The target is a DUF4332 domain-containing protein from Prochlorococcus: MNNKSLLKDLPKNFYQEEKILISNNIKTWDSLLSISDEEINHLIYGSLGSVRNLKRLKCIAYFICTLDIQLNEAALLMHSGLISNKAISRLTPQELVQKTGRFERILRTGRIPIIDLKKAHFLIEKAKKTLLDLPKSY

The starting design is a minibinder of 89 residues: SKEFWKEVTDTLVDIVVYILEFRKLPLSPENKEELKKLAQKEPKNEGEKALDEALEVVGKVLKRVMGEKEGIKIKNGLKELMKDYIESN

In silico complex, binder last:
């Protein structure tokens, strides 16, 4: 298991959800990705966490696991409004850079965006591969 | 579509909290309560009116936390970001 597999260093708005996941022995992004909507409801019942926040973390887990990216990159995609590989696969590299760069400028005045054209091309190609990588028998 | 605009509003609040945390700007109990009320409230309108109503509440919080000039700048950026979110989903 590499560092990308460990569920840690979450943004503070997910504090309650992080506690719930750790206390239920859900400590990796892979294990979080495997949780059904029904299990999410059970984990949240009677807690201080929210179903919405767990589903958002599951979106992050999906990006980390399928695109092989880090937490900050996955969170950036989600907060830029790109909540699935299908949404990413429909973009040009320029559009992906534009959408994520705008949000990153809101966060980080004067910094170079972490998703440049080369990274965007890679992410789009990988997103397309995850959607079209089903074996064809005939 | 009322459920979609609830999702849009909740997403906006989530993004605001993320921005403030990332910039290490504390939320006072008063500001936290105001965002909580927005997240609990069912939208009175749909479409851009619903977004604009949510952005007014968010704008007040941003102005209090980061000052008027920066708060207005971030509010305007969030409006454009949320339009892109709506179009991509």
């Amino acid at each position: 298991m590499n560092n990308k597999s460990l569920l840690k260093d979450l943004p503070k708005n997910f504090y309650q959800e992080e506690k719930i996941l750790i206390s239920n022995n859900i400590k990796t992004w892979d294990s979080l990705l495997s949780i059904s909507d029904e299990e999410i409801n059970h984990l949240i019942y009677g807690s201080l966490g929210s179903v919405r926040n767990l589903k958002r973390l599951k979106c992050i887990a999906y990006f980390i696991c399928t695109l092989d990216i880090q937490l900050n990159e996955a969170a950036l995609l989600m907060h830029s409004g790109l909540i699935s590989n299908k949404a990413i696969s429909r973009l040009t590299p320029q559009e992906l850079v534009q959408k994520t760069g705008r949000f990153e400028r809101i966060l980080r005045t004067g910094r170079i965006p972490i998703i440049d054209l080369k990274k965007a091309h890679f992410l789009i190609e990988k997103a397309k591969k995850t959607l079209l990588d089903l074996p064809k028998s005939y | 579509s009322k459920e979609f605009w609830k999702e849009v509003t909740d997403t906006l609040v989530d993004i605001v909290v993320y921005i403030l945390e990332f910039r290490k700007l504390p939320l006072s109990p008063e500001n936290k309560e105001e965002l909580k009320k927005l997240a609990q409230k069912e939208p009175k309108n749909e479409g851009e009116k619903a977004l604009d109503e949510a952005l007014e509440v968010v704008g007040k919080v941003l102005k209090r936390v980061m000052g008027e000039k920066e708060g207005i700048k971030i509010k305007n950026g969030l409006k454009e970001l949320m339009k892109d979110y709506i179009e991509s989903n």

The target site combines a hydrophobic patch (F103, I106 and L107) with H79 and several arginines, including R52, R56, R102 and R108. The binder meets it with helices 1 and 4. All structures and outcomes here are computational predictions, untested by experiment. Each trial is compared with the reference, the best design up to that point.

Trial 1 makes the change Y18->R in helix 1, where the tyrosine rests against target H79, F103 and L107. The change is predicted to be severely damaging. The binder can no longer be placed reliably, probably because a flexible, charged side chain is a poor substitute for a ring on this largely nonpolar surface.

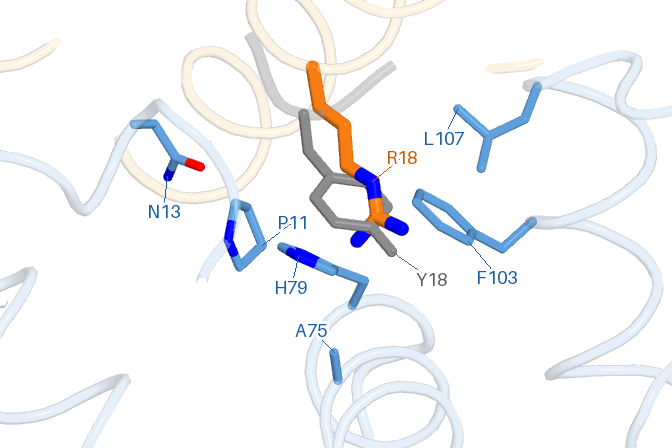
Y18->R near target H79, F103 and L107, with the old side chain in gray, the new one in orange and target residues in blue. Dashes in these pictures mark polar contacts in a single prediction; the description keeps to bonds found in a majority of the models.

Trial 2, R23->K, replaces a helix 1 arginine that hydrogen-bonds to the backbone of target I106. The modelled interaction gets weaker. Lysine only grazes target I106, L107 and R108, perhaps lacking the reach and geometry for that bond, and binder K73 now lies near the similarly charged target R108.

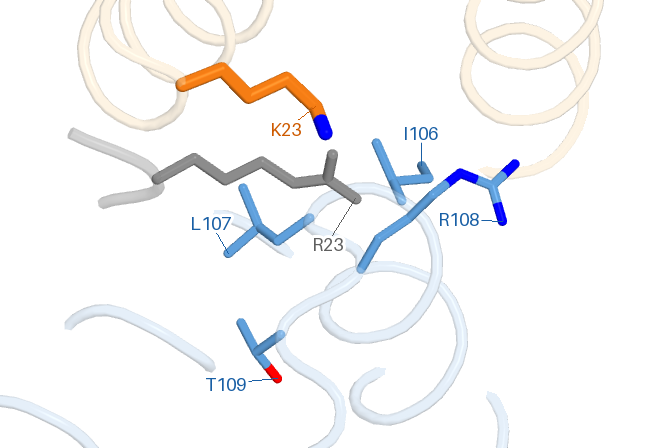
R23->K beside target I106, L107 and R108.

Trial 3 reverses a charge in helix 3 with R64->D, at a position with no lasting target contact. This is predicted to be advantageous, and the variant becomes the reference. The aspartate makes no lasting contact either, although binder R23 now leans on target L107. Less positive charge may suit an arginine-rich site, but no direct contact explains the gain.

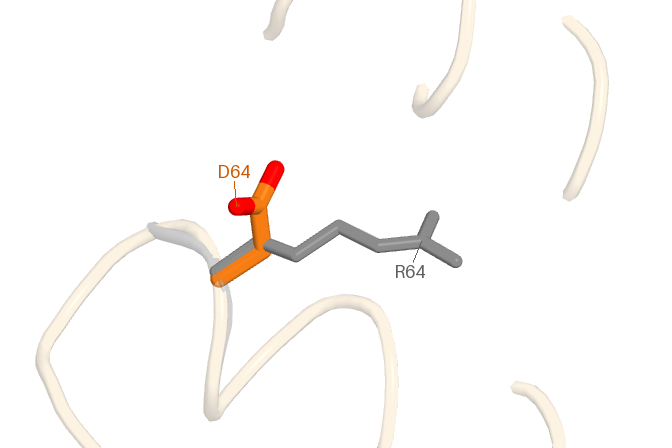
R64->D, with the old binder laid onto the new pose and no target residue near enough to draw.

Trial 4 combines I15->E + I74->V. In helix 1, I15 touches target F103, while I74 in helix 4 touches target I106. By the model, the pair makes binding more likely, and both changes are carried forward. E15 forms a salt bridge with target R56 and lies against target H79, to which it hydrogen-bonds, whereas V74 hardly reaches I106. The polar contacts are a plausible cause, though the two changes are not separated.

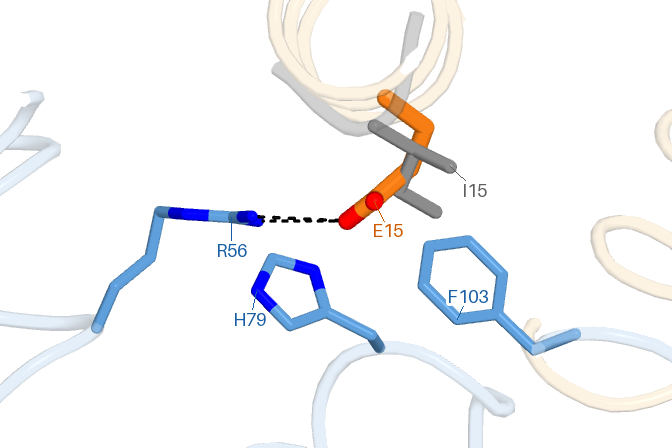
I15->E among target R56, H79 and F103.

Trial 5 is E7->D + E87->T. E7 in helix 1 forms a salt bridge with target R52, and E87 in helix 4 skims target R90. The changes are predicted to be tolerated, without gain, so the reference stands. D7 keeps the bridge and T87 the marginal contact, which likely accounts for the tie.

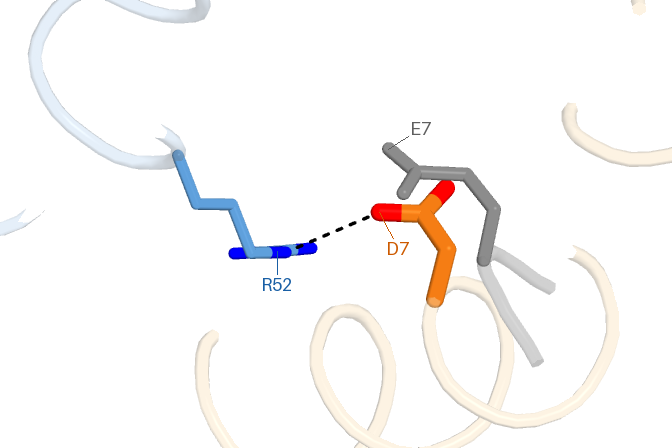
E7->D next to target R52.

Trial 6 applies Y18->H to the tyrosine that, in this reference, contacts target N13, H79, F103 and L107. The variant is far less likely to bind, by the model, and has no dependable pose. A ring alone is apparently insufficient, since histidine is smaller and more polar than tyrosine.

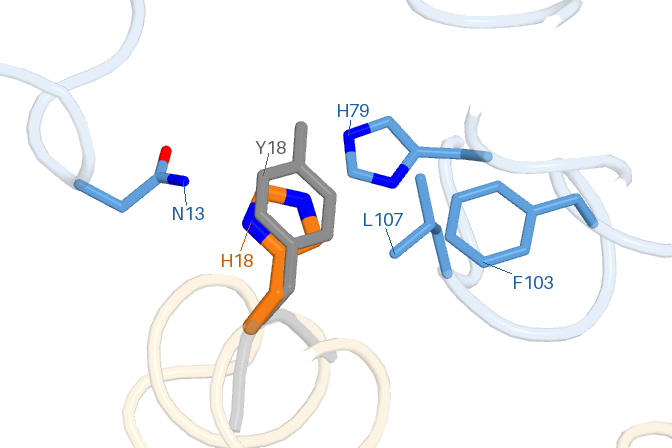
Y18->H laid onto the earlier design's pose, with target N13, H79, F103 and L107.

Trial 7, T11->Q, lengthens a helix 1 residue that hydrogen-bonds to target R52. This is expected to hurt badly. Glutamine keeps a hydrogen bond to R52, but binder I19 loses contact with target F103. The longer side chain may disturb how the helix sits on the hydrophobic patch.

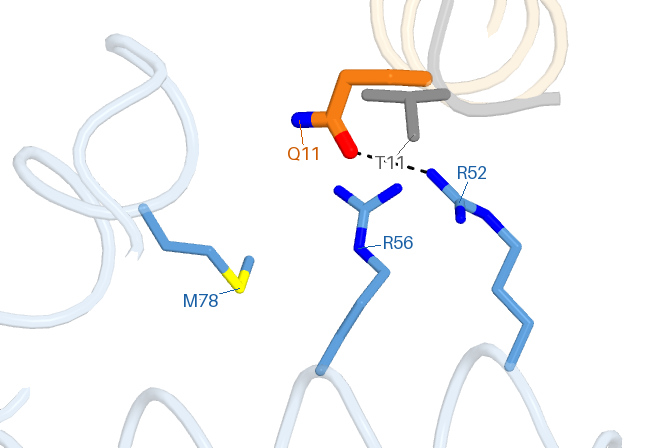
T11->Q with target R52, R56 and M78.

Trial 8 pairs D14->E + Y18->E in helix 1. D14 forms salt bridges with target R52 and R56, and Y18 spans target N13, H79, F103 and L107. The modelled interaction gets much weaker. E14 touches R52 but makes neither bridge, and E18 only brushes N13 and H79. Lost charge pairing, lost aromatic packing or both could be responsible.

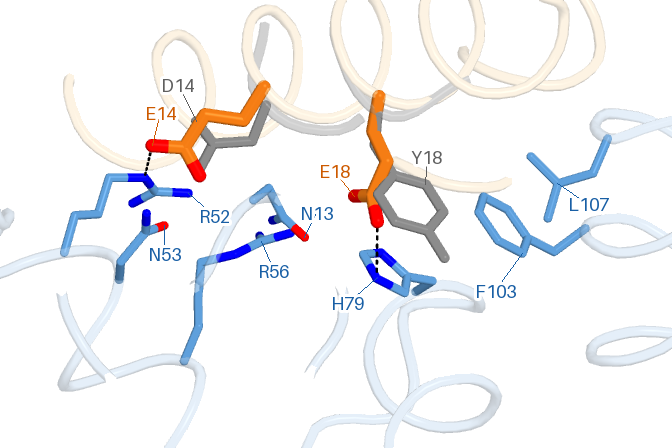
D14->E + Y18->E facing target N13, R52, R56, H79, F103 and L107.

Trial 9 introduces R23->I. The arginine bonds to the backbone of target I106 but also presses against the positive target R108. Predicted binding is essentially unchanged, and the reference is kept. I23 settles on target L107, while binder F22 gains target E104 and R111. Added packing and relief from repulsion may repay the lost bond, a trade that lysine does not offer.

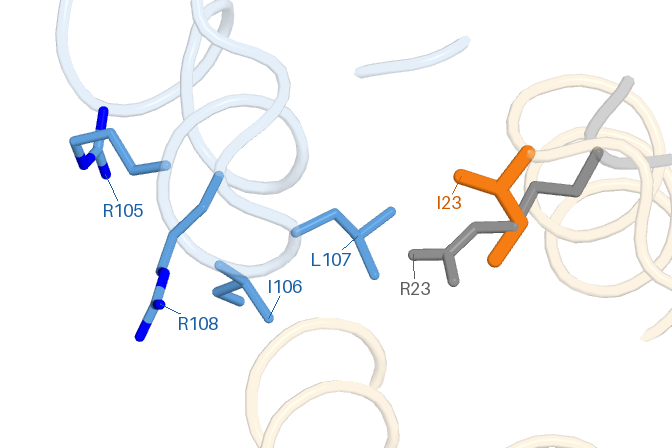
R23->I alongside target I106, L107 and R108.

Trial 10 makes D14->A + F22->Y, altering the partner of target R52 and R56 and a helix 1 ring that lies on target L107 and T109. Together these are predicted to be highly damaging. No trustworthy pose emerges. Alanine cannot form salt bridges, and the added hydroxyl may be hard to bury, but neither change can be blamed alone.

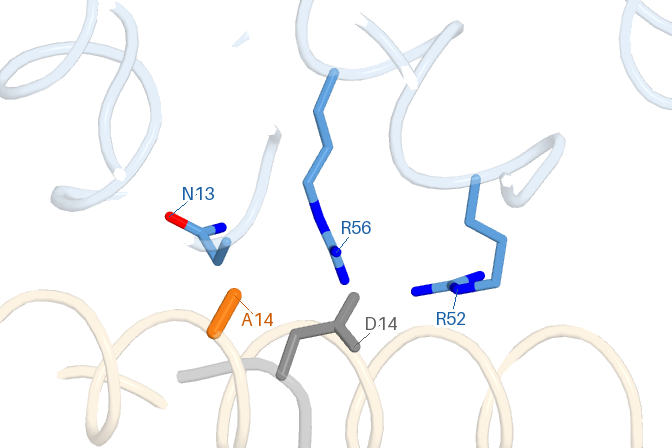
D14->A near target N13, R52 and R56.

Trial 11 tests E15->L + F22->M, where E15 engages target R56 and H79 and F22 covers target L107 and T109. By the model, binding is about as likely as before, and neither change is retained. L15 nestles against target H79 and F103, and M22 keeps only L107. Nonpolar packing at position 15 may compensate for the missing polar bonds.

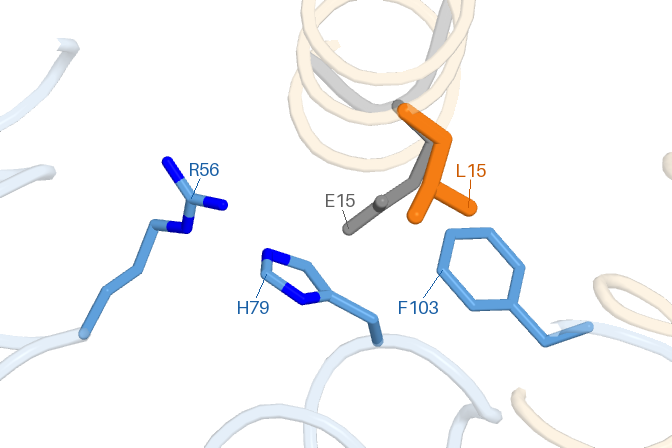
E15->L with target R56, H79 and F103.

Trial 12, L78->K, alters a helix 4 leucine in only faint contact with target I106. It is expected to hurt greatly. The binder's placement becomes uncertain, which so slight a contact does not explain. Leucine may support the binder's own core, where a charge would be costly.

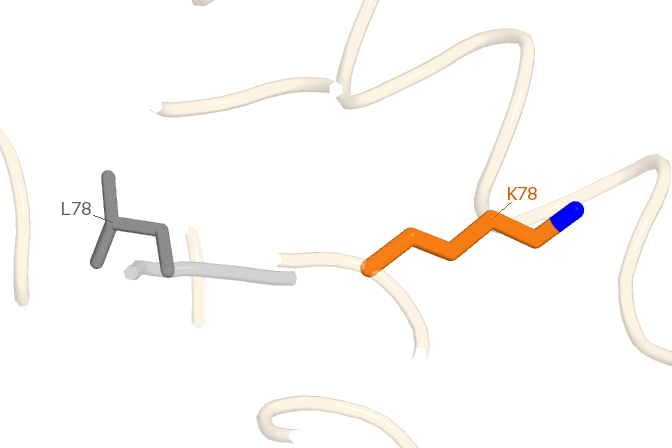
L78->K laid onto the earlier design's pose, with no target residue within drawing distance.

Trial 13 makes V74->R, at another helix 4 position on the fringe of target I106. The modelled interaction weakens sharply. Arginine does reach I106, but it brings its charge close to target R108, and repulsion probably outweighs the extra packing.

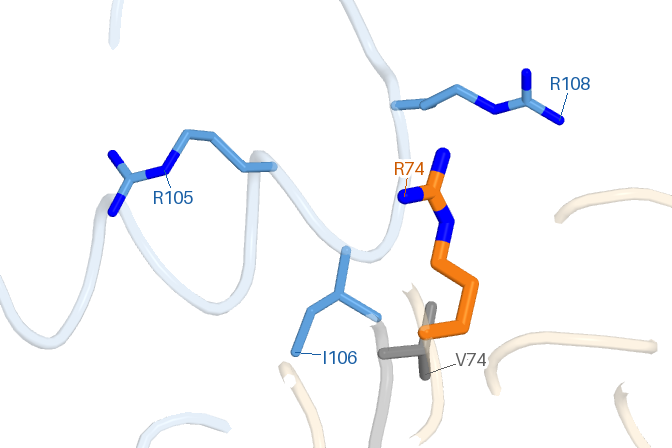
V74->R beside target R105, I106 and R108.

Trial 14 enlarges the binder's C-terminal residues with S88->Y + N89->W. S88 lightly touches target G81, L82 and A87, and N89 rests on target I83. The pair is predicted to be neutral, leaving the reference in place. Y88 meets A87 and W89 stays on I83. Elsewhere, binder V74 gains packing against target I106 while binder D14 loses packing against target R56. This end seems to accept bulk without rewarding it.

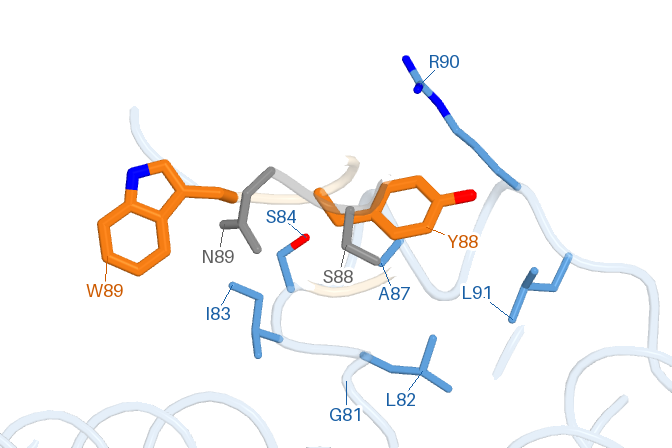
S88->Y + N89->W around target G81, L82, I83 and A87.

Trial 15, D10->G, removes a helix 1 side chain that lies against target R52. The change is predicted to be strongly advantageous and enters the reference. Glycine scarcely contacts R52, which now rests against binder E7. Binder T11 loses its hydrogen bond to R52, and binder D14 its bridge and packing with target R56. Glycine usually destabilizes helices, and these contacts do not readily explain the gain, though R52 may have more room to settle.

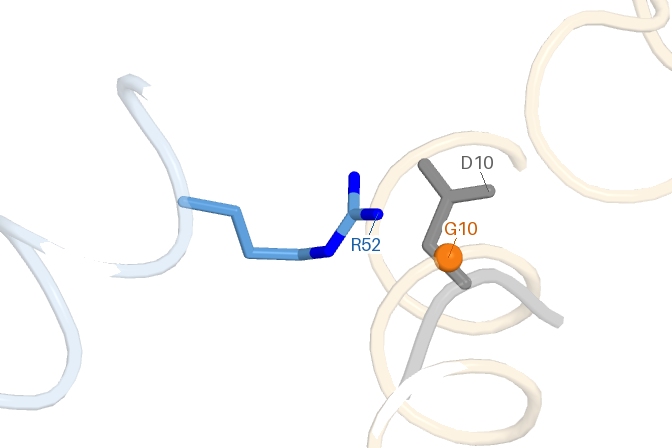
D10->G next to target R52.

Trial 16 makes E15->R, reversing the charge that pairs with target R56 and accepts a hydrogen bond from target H79. Binding becomes far less likely in the model, so glutamate stays. The pose shifts, with R15 bonding to the H79 backbone and touching target F103. Binder E7 and T11 find new polar contacts, but E7, Y18 and R23 lose packing against target R52, N13 and L107, respectively. Repulsion from target R56 plausibly drives the rearrangement.

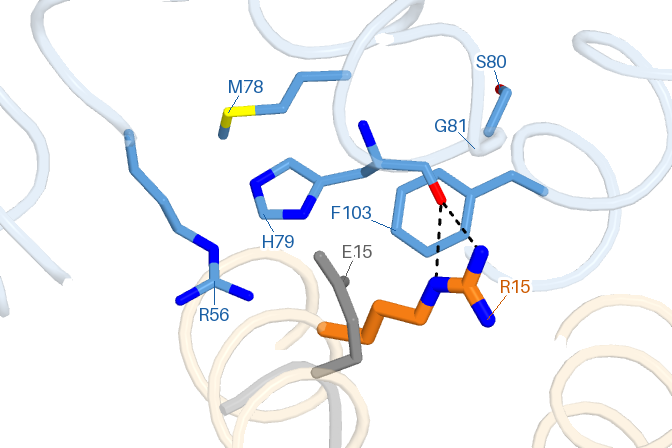
E15->R among target R56, H79 and F103.

The best design carries D10->G + I15->E + R64->D + I74->V and is predicted to be far more likely to bind than the start: SKEFWKEVTGTLVDEVVYILEFRKLPLSPENKEELKKLAQKEPKNEGEKALDEALEVVGKVLKDVMGEKEGIKVKNGLKELMKDYIESN

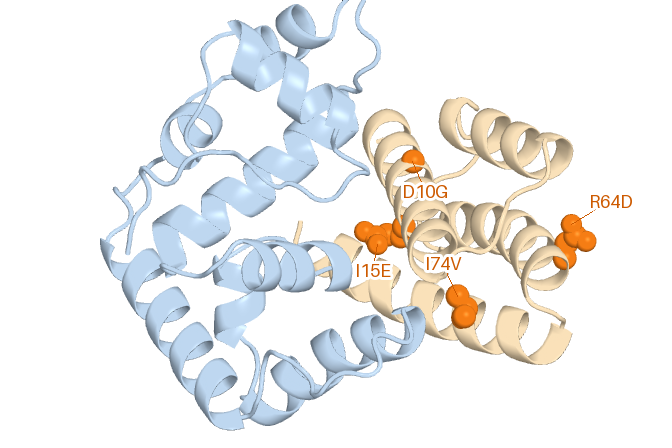
The whole final complex, with the target in pale blue, the binder in pale orange and side chains that differ from the start as orange spheres.

The predictions favor a binder whose helix 1 covers target F103, I106 and L107 with large hydrophobic side chains, here Y18, I19 and F22. Tyrosine at 18 is preferred to every replacement tried. Beside these, acidic D14 and E15 pair with target R52 and R56, although leucine at 15 is tolerated together with methionine at 22. Position 23 can use arginine for a backbone hydrogen bond or isoleucine for packing.

Binder helix 4 completes the modelled interface. V74, L81 and Y85 give nonpolar contact to target I106, F103 and I83, and Y85 and S88 hydrogen-bond to the backbone of target G81. Acidic E70 pairs with target R108, and D84 with target K99 and R102.

Elsewhere in the binder, the predictions favor glycine at 10, aspartate at 64, threonine over glutamine at 11, and leucine over lysine at 78. They argue against lysine at 23, against giving up the tyrosine at 18, and against arginine at 15 or 74, where the target already presents positive charge.